User: The target is a TatD DNase family protein from Actinomycetes.

Target sequence: MIGSALPALDTHAHIAPDVTSKQIAALGQSVTFAMTRSLQEARQISSRRDPALVWGVGVHPGVPAARDGWNSRQFTELLGSFALVGEIGLDRRGGDLTRQRSIFRELLNIVQSEPLLVSIHSTGATSEVVEYLHNADMRGAILHWFNGDSDDISGALEIDAYFSVNAAMSEDQLRLLPPERVLTETDFPSRKVRARKPADTQRIEQLLSQVWGQTPEEVRARVWWNLRTLCETSGAIDRLPEPIADTLLYL

Starting nanobody, numbered sequentially rather than by an antibody scheme: EVQLVESGGGVVQPGGSLRLSCAASGFTFSSAIMYWYRQAAGIERELIASIAIGGSTDYVDSVKGRFTISRDNSENTMYLQMNSLRAEDTGLYYCAALVITPLGGGTANIRLYWGQGTLVTVSS

Folding the sequences together gives this model.
């Protein structure tokens, strides 16, 4: 395995809050955006300094305990320790959609104009999520596992959103997305994506290679270039772990 | 027009040394990630060494400690110093460059370019 090529990039994965340094090292040369599902999880990891991970502070819309633990003051206090907000959004299957919408509006109001990356969930609510984002001054939006149609994509592009894609998405879905706005993910431990570990992005890179007509090396370079562009326009680069910021600088 | 021209291949006895060069033109050399690949007969082309824009290097285990990749950005040239050569190092050695060319508006042309290869034969 060659390690000085660009690292594997996973912009949406779930990693246990008690992960060890040895387990992180076993991921190889990689960078992973590690979502939290609740403010409680975010507190557990808020003091960690993991050079290969970007931890997010999240309130998963489909998890009742995460919604019950929502507190805007606590979120705002945590936010200063993070470059990433994730996972947030709407989940039509998760119940209590009125509460979900209230929390999502509060989250967007707090994070708009902040130099942050934001990973956004939209199960069954893609068009509505895009509408909410149009009402916010967002600069770092990443639409996780996006299942929108052409109108939804057009709306997302109007707000400069990026799309994190995984190997469970069809070639037809991937073909609709502009390559300049694509990031890779695993949604580990998703049974649909079936990645063996966080940062196991080979399958999605091979699919993009077929769709774009480029080599896997060219695909990985484009995904990293896309992340660099997103971090520059959002201002998030100043909050990233130094080794990750260095990778972006050397592009 | 991107060009990568390898040189320095030849015939050498086991335990010997060779230095390969890759002369580059047609792109901003200091802004490319550079690679050495090799292809032995009947085997798929394999990546053996890389050198990042900032100069950090990496190697496949079979060449670690014996091969050294380096670059001279002022001469647009990458090198591979090969020491303690073995019969299994025999093959065609390729230079490759991953070139990112910004096009404005957040877009870029991203291409992997290849040289023609230089032959290394290690035989007693």
């Amino acid at each position: 395995m060659i390690g000085s090529a660009l690292p594997a990039l996973d912009t949406h994965a779930h990693i246990a809050p008690d992960v060890t340094s040895k387990q992180i090292a076993a991921l190889g040369q990689s960078v992973t955006f590690a979502m939290t599902r609740s403010l409680q999880e975010a507190r557990q990891i808020s003091s960690r300094r993991d050079p290969a991970l970007v931890w997010g502070v999240g309130v998963h819309p489909g998890v009742p305990a995460a919604r019950d633990g929502w507190n805007s003051r606590q979120f705002t206090e945590l936010l200063g320790s993070f470059a990433l907000v994730g996972e947030i959004g709407l989940d039509r299957r998760g119940g209590d959609l009125t509460r979900q919408r209230s929390i999502f509006r509060e989250l967007l109001n707090i994070v708009q104009s902040e130099p942050l990356l934001v990973s956004i969930h939209s199960t069954g609510a893609t068009s509505e999520v895009v509408e909410y984002l149009h009402n916010a001054d967002m600069r770092g939006a990443i639409l996780h596992w996006f299942n929108g149609d052409s109108d939804d994509i057009s709306g997302a592009l109007e707000i400069d959103a990026y799309f994190s894609v995984n190997a469970a998405m069809s070639e037809d879905q991937l073909r609709l997305l502009p390559p300049e706005r694509v990031l890779t993910e695993t949604d580990f431990p998703s049974r649909k994506v079936r990645a063996r570990k966080p940062a196991d992005t080979q399958r999605i890179e091979q699919l993009l290679s077929q769709v774009w007509g480029q080599t896997p090396e060219e695909v990985r370079a484009r995904v990293w270039w896309n992340l660099r562009t997103l971090c520059e326009t959002s201002g998030a680069i100043d909050r990233l772990p130094e080794p990750i910021a260095d990778t972006l600088l050397y592009l | 027009e991107v060009q990568l021209v390898e040189s320095g291949g030849g015939v050498v006895q086991p335990g010997g040394s060779l230095r390969l060069s890759c002369a580059a033109s047609g792109f901003t050399f200091s802004s490319a990630i550079m690679y050495w690949y090799r292809q032995a007969a009947g085997i798929e082309r394999e990546l053996i060494a890389s050198i990042a824009i900032g100069g950090s290097t990496d190697y496949v285990d079979s060449v670690k400690g014996r091969f050294t990749i380096s670059r001279d950005n002022s001469e647009n040239t990458m090198y591979l110093q090969m020491n303690s050569l073995r019969a299994e190092d025999t093959g065609l050695y390729y230079c490759a460059a991953l070139v990112i060319t910004p096009l404005g508006g957040g877009t870029a042309n991203i291409r992997l370019y290849w040289g023609q290869g230089t032959l290394v034969t290690v035989s007693s």

Expert: All structures and binding effects discussed here are computed predictions, not experimental results.

User: What does D58L do in the binder's CDR2?

Expert: Predicted affinity decreases. D58 lies against target I2 and G3 and hydrogen-bonds to the G3 backbone, whereas leucine touches target Q29 instead. Its side chain cannot form that bond, which may explain the loss. The starting design stays.

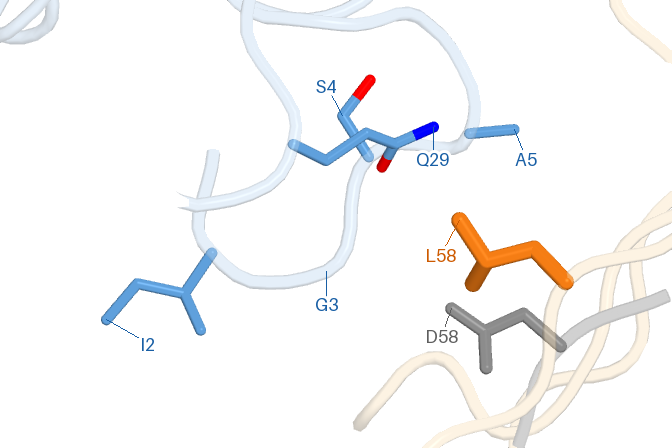
D58L near target I2, G3 and Q29, with the old side chain gray, the new one orange and target residues blue. Throughout, dashed lines are the polar contacts of just the one model drawn; the description keeps to bonds found in a majority of the models.

User: What about A52G, in the same loop?

Expert: Predicted affinity is about the same. Neither alanine nor glycine keeps a steady contact with the target, and the change is not kept.

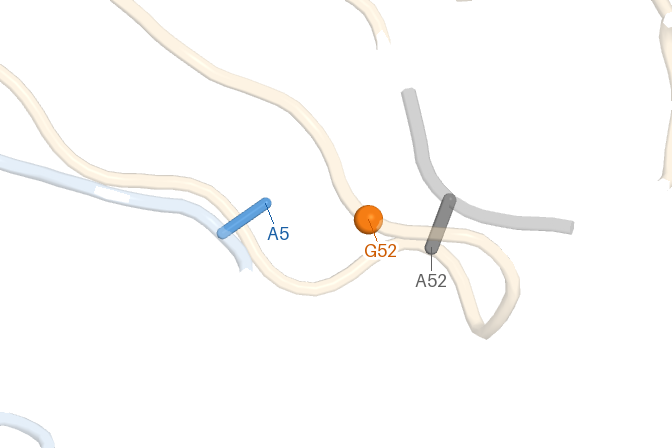
A52G beside target A5.

User: And G54R, also in CDR2?

Expert: The modelled interaction gets stronger. Glycine only grazes target Y250, while arginine rests against that ring and forms a salt bridge with target D246. A long, positive side chain seems to suit this aromatic and acidic patch, although binder T107 loses contact with target E180. This becomes the best design so far.

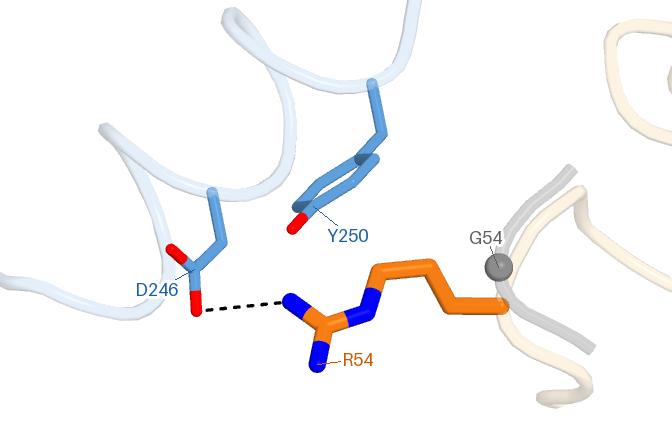
G54R with target D246 and Y250.

User: Building on that, what if I33V and Y35F in CDR1 come with S50T in CDR2?

Expert: Predicted affinity is much lower. V33 keeps contact with target A5 but loses L6, and F35 loses the tyrosine's contact with target E217. T50 settles against target A5, which serine only brushes, and binder I110 gains a backbone hydrogen bond to target Q214. The lost contacts may outweigh these gains, but no single change can be blamed. None is kept.

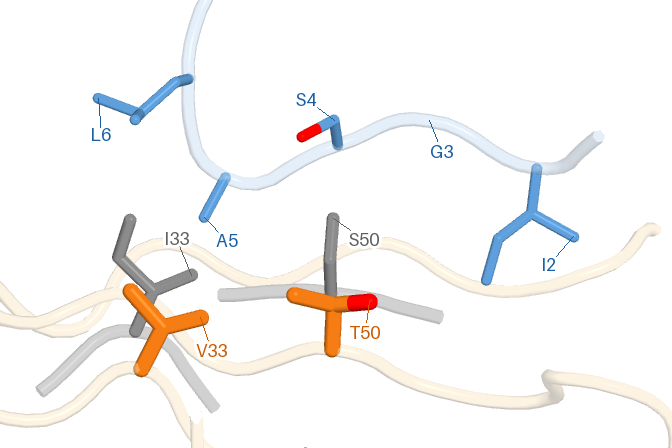
S50T and I33V with target I2 through L6.

User: How does D58E fare?

Expert: The predicted effect is neutral. In the best design so far, D58 only skims target G3, S4 and Q29. The longer glutamate keeps the charge and meets them more fully, without evident benefit, so D58 stays.

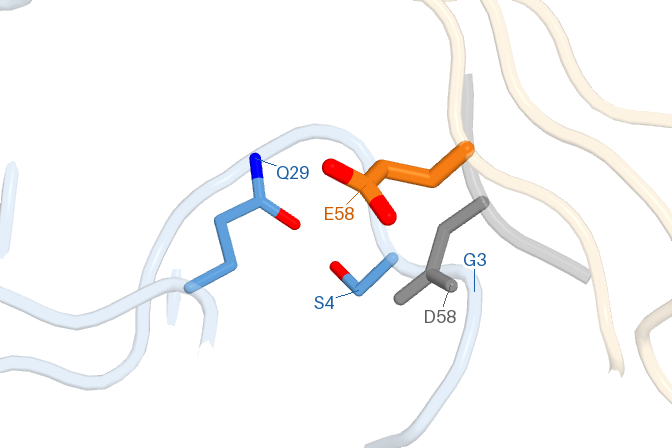
D58E with target G3, S4 and Q29.

User: And A52G together with D58E?

Expert: The modelled interaction is essentially unchanged. E58 again lies against target G3, S4 and Q29, while binder position 52 has only a glancing contact with target A5 either way. The pair is not adopted.

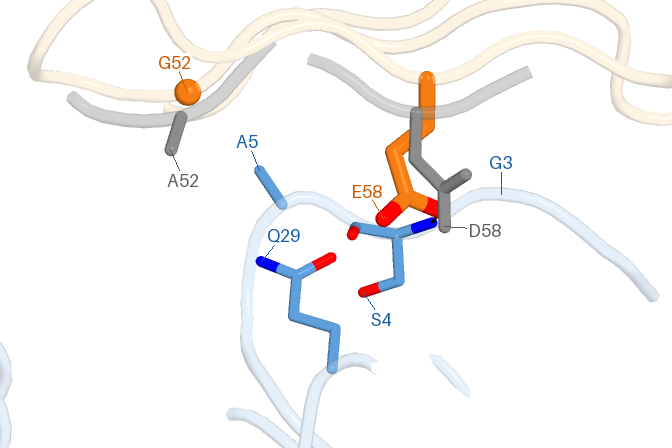
D58E and A52G with target G3, S4, A5 and Q29.

User: What does A52G do alone, now that R54 is present?

Expert: Predicted affinity holds steady. Both alanine and glycine just brush target A5, suggesting the methyl group matters little. Elsewhere, binder R54 fits closer to target D246 and binder L112 reaches target T215, but the best design so far remains the one with only G54R.

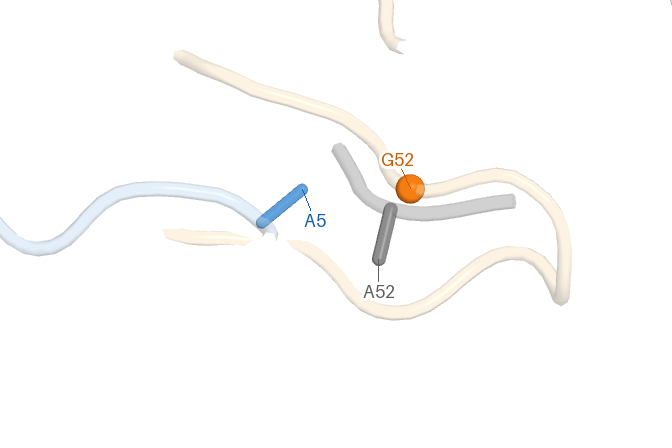
A52G next to target A5.

User: What about D58S with A108Q in CDR3?

Expert: The predicted effect is strongly negative. The variant cannot be placed reliably on the target, so its contacts are unknown. Beforehand, A108 sits against target W225 and its backbone hydrogen-bonds to target R222. Glutamine might crowd that spot, but its effect cannot be separated from that of D58S. Both are dropped.

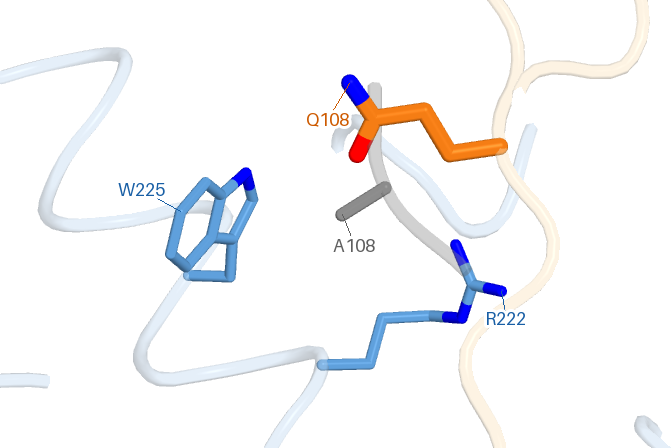
A108Q with target R222 and W225.

User: What happens with R54V?

Expert: The modelled interaction gets weaker. Valine still touches target Y250 but cannot form the salt bridge with D246, and binder G106 loses a backbone hydrogen bond to target T229. With glycine also doing less well, arginine's charge and reach probably matter. R54 stays.

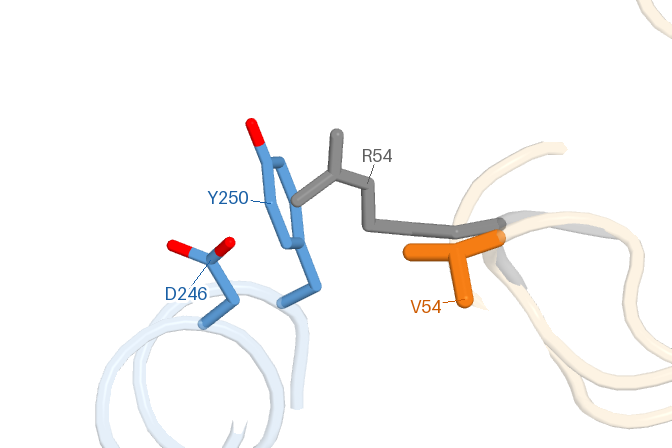
R54V with target D246 and Y250.

User: And I110M in CDR3?

Expert: Predicted affinity decreases sharply. Isoleucine nestles against target A221, R222 and W225, and methionine keeps those neighbours while adding E218, so the contacts do not explain the drop. Perhaps a branched, less flexible side chain fits this helix better. I110 is retained.

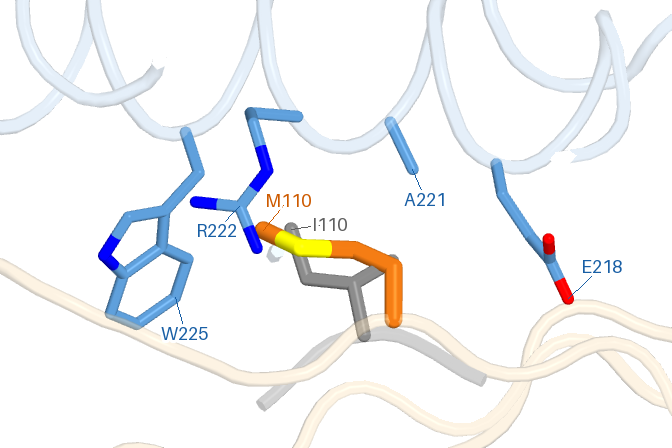
I110M with target E218, A221, R222 and W225.

User: What if A52G, I53N and D58E are combined in CDR2?

Expert: Predicted affinity is higher. I53 leans on target Y250 and L251, whereas N53 hydrogen-bonds to the Y250 backbone. E58 bonds to the backbone of target G3, and G52 still only grazes target A5. Binder R54 gains closer contact with target D246 and a hydrogen bond to T247, and binder L112 meets target T215.

Because A52G with D58E is neutral, I53N appears to make the difference, at least in their company, perhaps by giving the target backbone a polar partner. All three changes enter the best design so far.

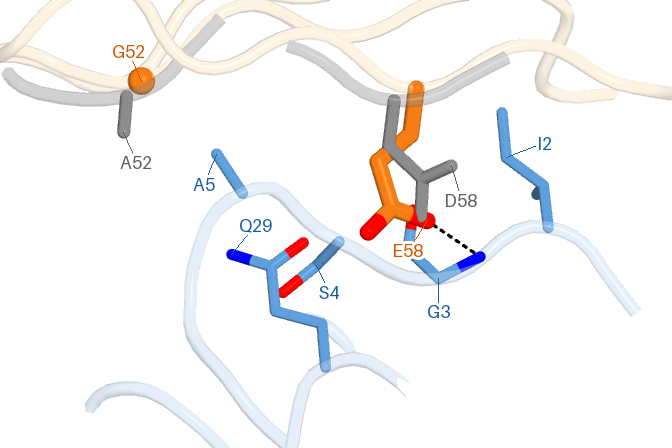
D58E and A52G with target I2 through A5 and Q29.

User: From there, what does R111G do in CDR3?

Expert: The predicted effect is negative. Arginine and glycine alike make little contact with target E218. Elsewhere, binder I110 loses target W225, while binder E58 gains a hydrogen bond to the backbone of target S4. The cost may be indirect, with glycine loosening the loop. R111 stays.

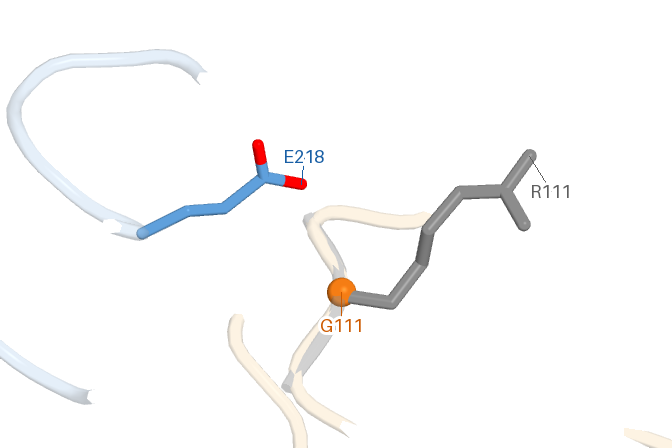
R111G beside target E218.

User: How about L98R with I110E, both in CDR3?

Expert: The modelled interaction gets far weaker, and no dependable binding arrangement emerges. In the best design so far, L98 contacts target E217, E218 and A221, and I110 contacts target A221, R222 and W225. Burying charges in this snug region is plausibly costly, even with opposite charges nearby, though the separate effects are unknown. Neither change is kept.

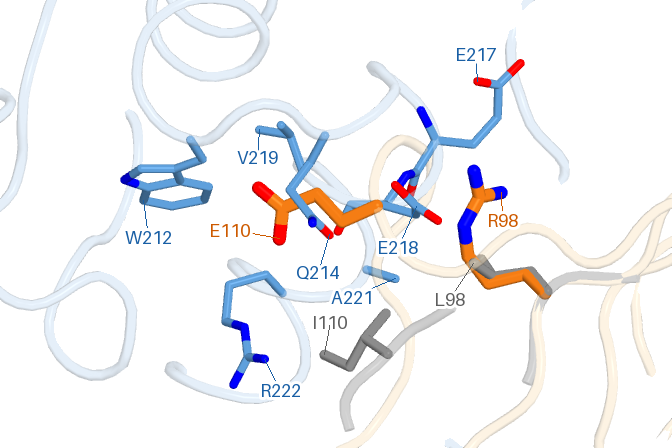
I110E and L98R laid onto the earlier design's pose, with target E217, E218, A221 and R222.

User: And Y35K in CDR1 with L112H in CDR3?

Expert: Predicted affinity increases. Y35 contacts target E217, whereas K35 lies against target G3 and hydrogen-bonds to its backbone. H112 gives up leucine's contact with target T215, keeps the backbone bond to E218 and adds a side-chain hydrogen bond to it.

Binder I110 also gains contact with target E218 and a backbone bond to Q214. In exchange, binder Y37 and G106 lose hydrogen bonds to target E217 and T229 respectively, and binder L98 loses target A221. The new polar contacts may drive the gain, but neither change can be credited alone. Both are kept.

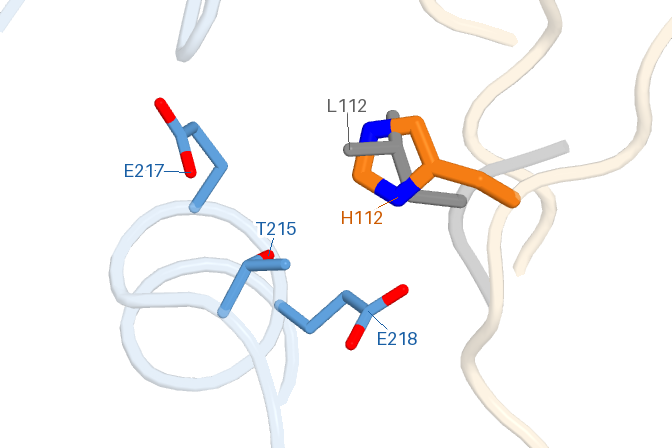
L112H with target T215, E217 and E218.

User: Which design is best overall?

Expert: It carries Y35K, A52G, I53N, G54R, D58E and L112H. Its predicted affinity is much higher than the starting design's, and its interface is modelled with confidence.

Its sequence: EVQLVESGGGVVQPGGSLRLSCAASGFTFSSAIMKWYRQAAGIERELIASIGNRGSTEYVDSVKGRFTISRDNSENTMYLQMNSLRAEDTGLYYCAALVITPLGGGTANIRHYWGQGTLVTVSS

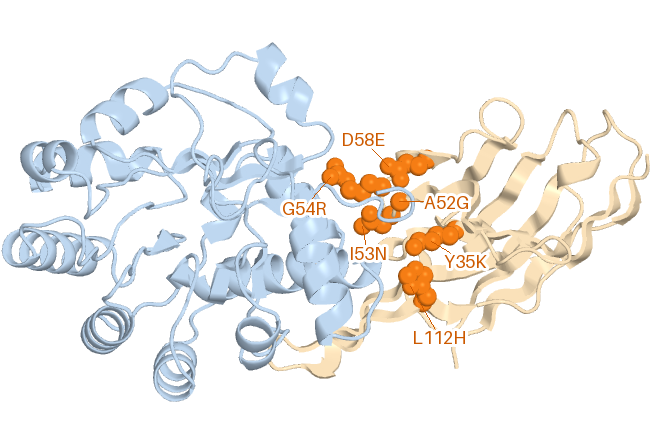
The whole final complex, with the target pale blue, the binder pale orange and side chains that differ from the start as orange spheres.

User: What does this target want from a binder?

Expert: The predictions favor a largely nonpolar CDR3 face against the target helix spanning E217 to W225. Binder L98 and I110 lie along it, while I100, P102 and A108 gather around target W225. Backbone hydrogen bonds from binder G106, A108, I110 and H112 anchor the loop, and the histidine side chain also bonds to target E218.

Around that core, they favor polar partners: arginine at binder position 54 for target D246 and Y250, and asparagine at 53 for the Y250 backbone. At the target's N-terminus, binder K35 and an acidic residue at 58 supply hydrogen bonds, while binder I33 and L47 add nonpolar contact. Position 52 accepts alanine or glycine.

They disfavor leucine at binder position 58, glycine or valine at 54, methionine at 110 and glycine at 111. The combinations to avoid, with individual blame unresolved, are L98R with I110E, D58S with A108Q, and I33V with Y35F and S50T.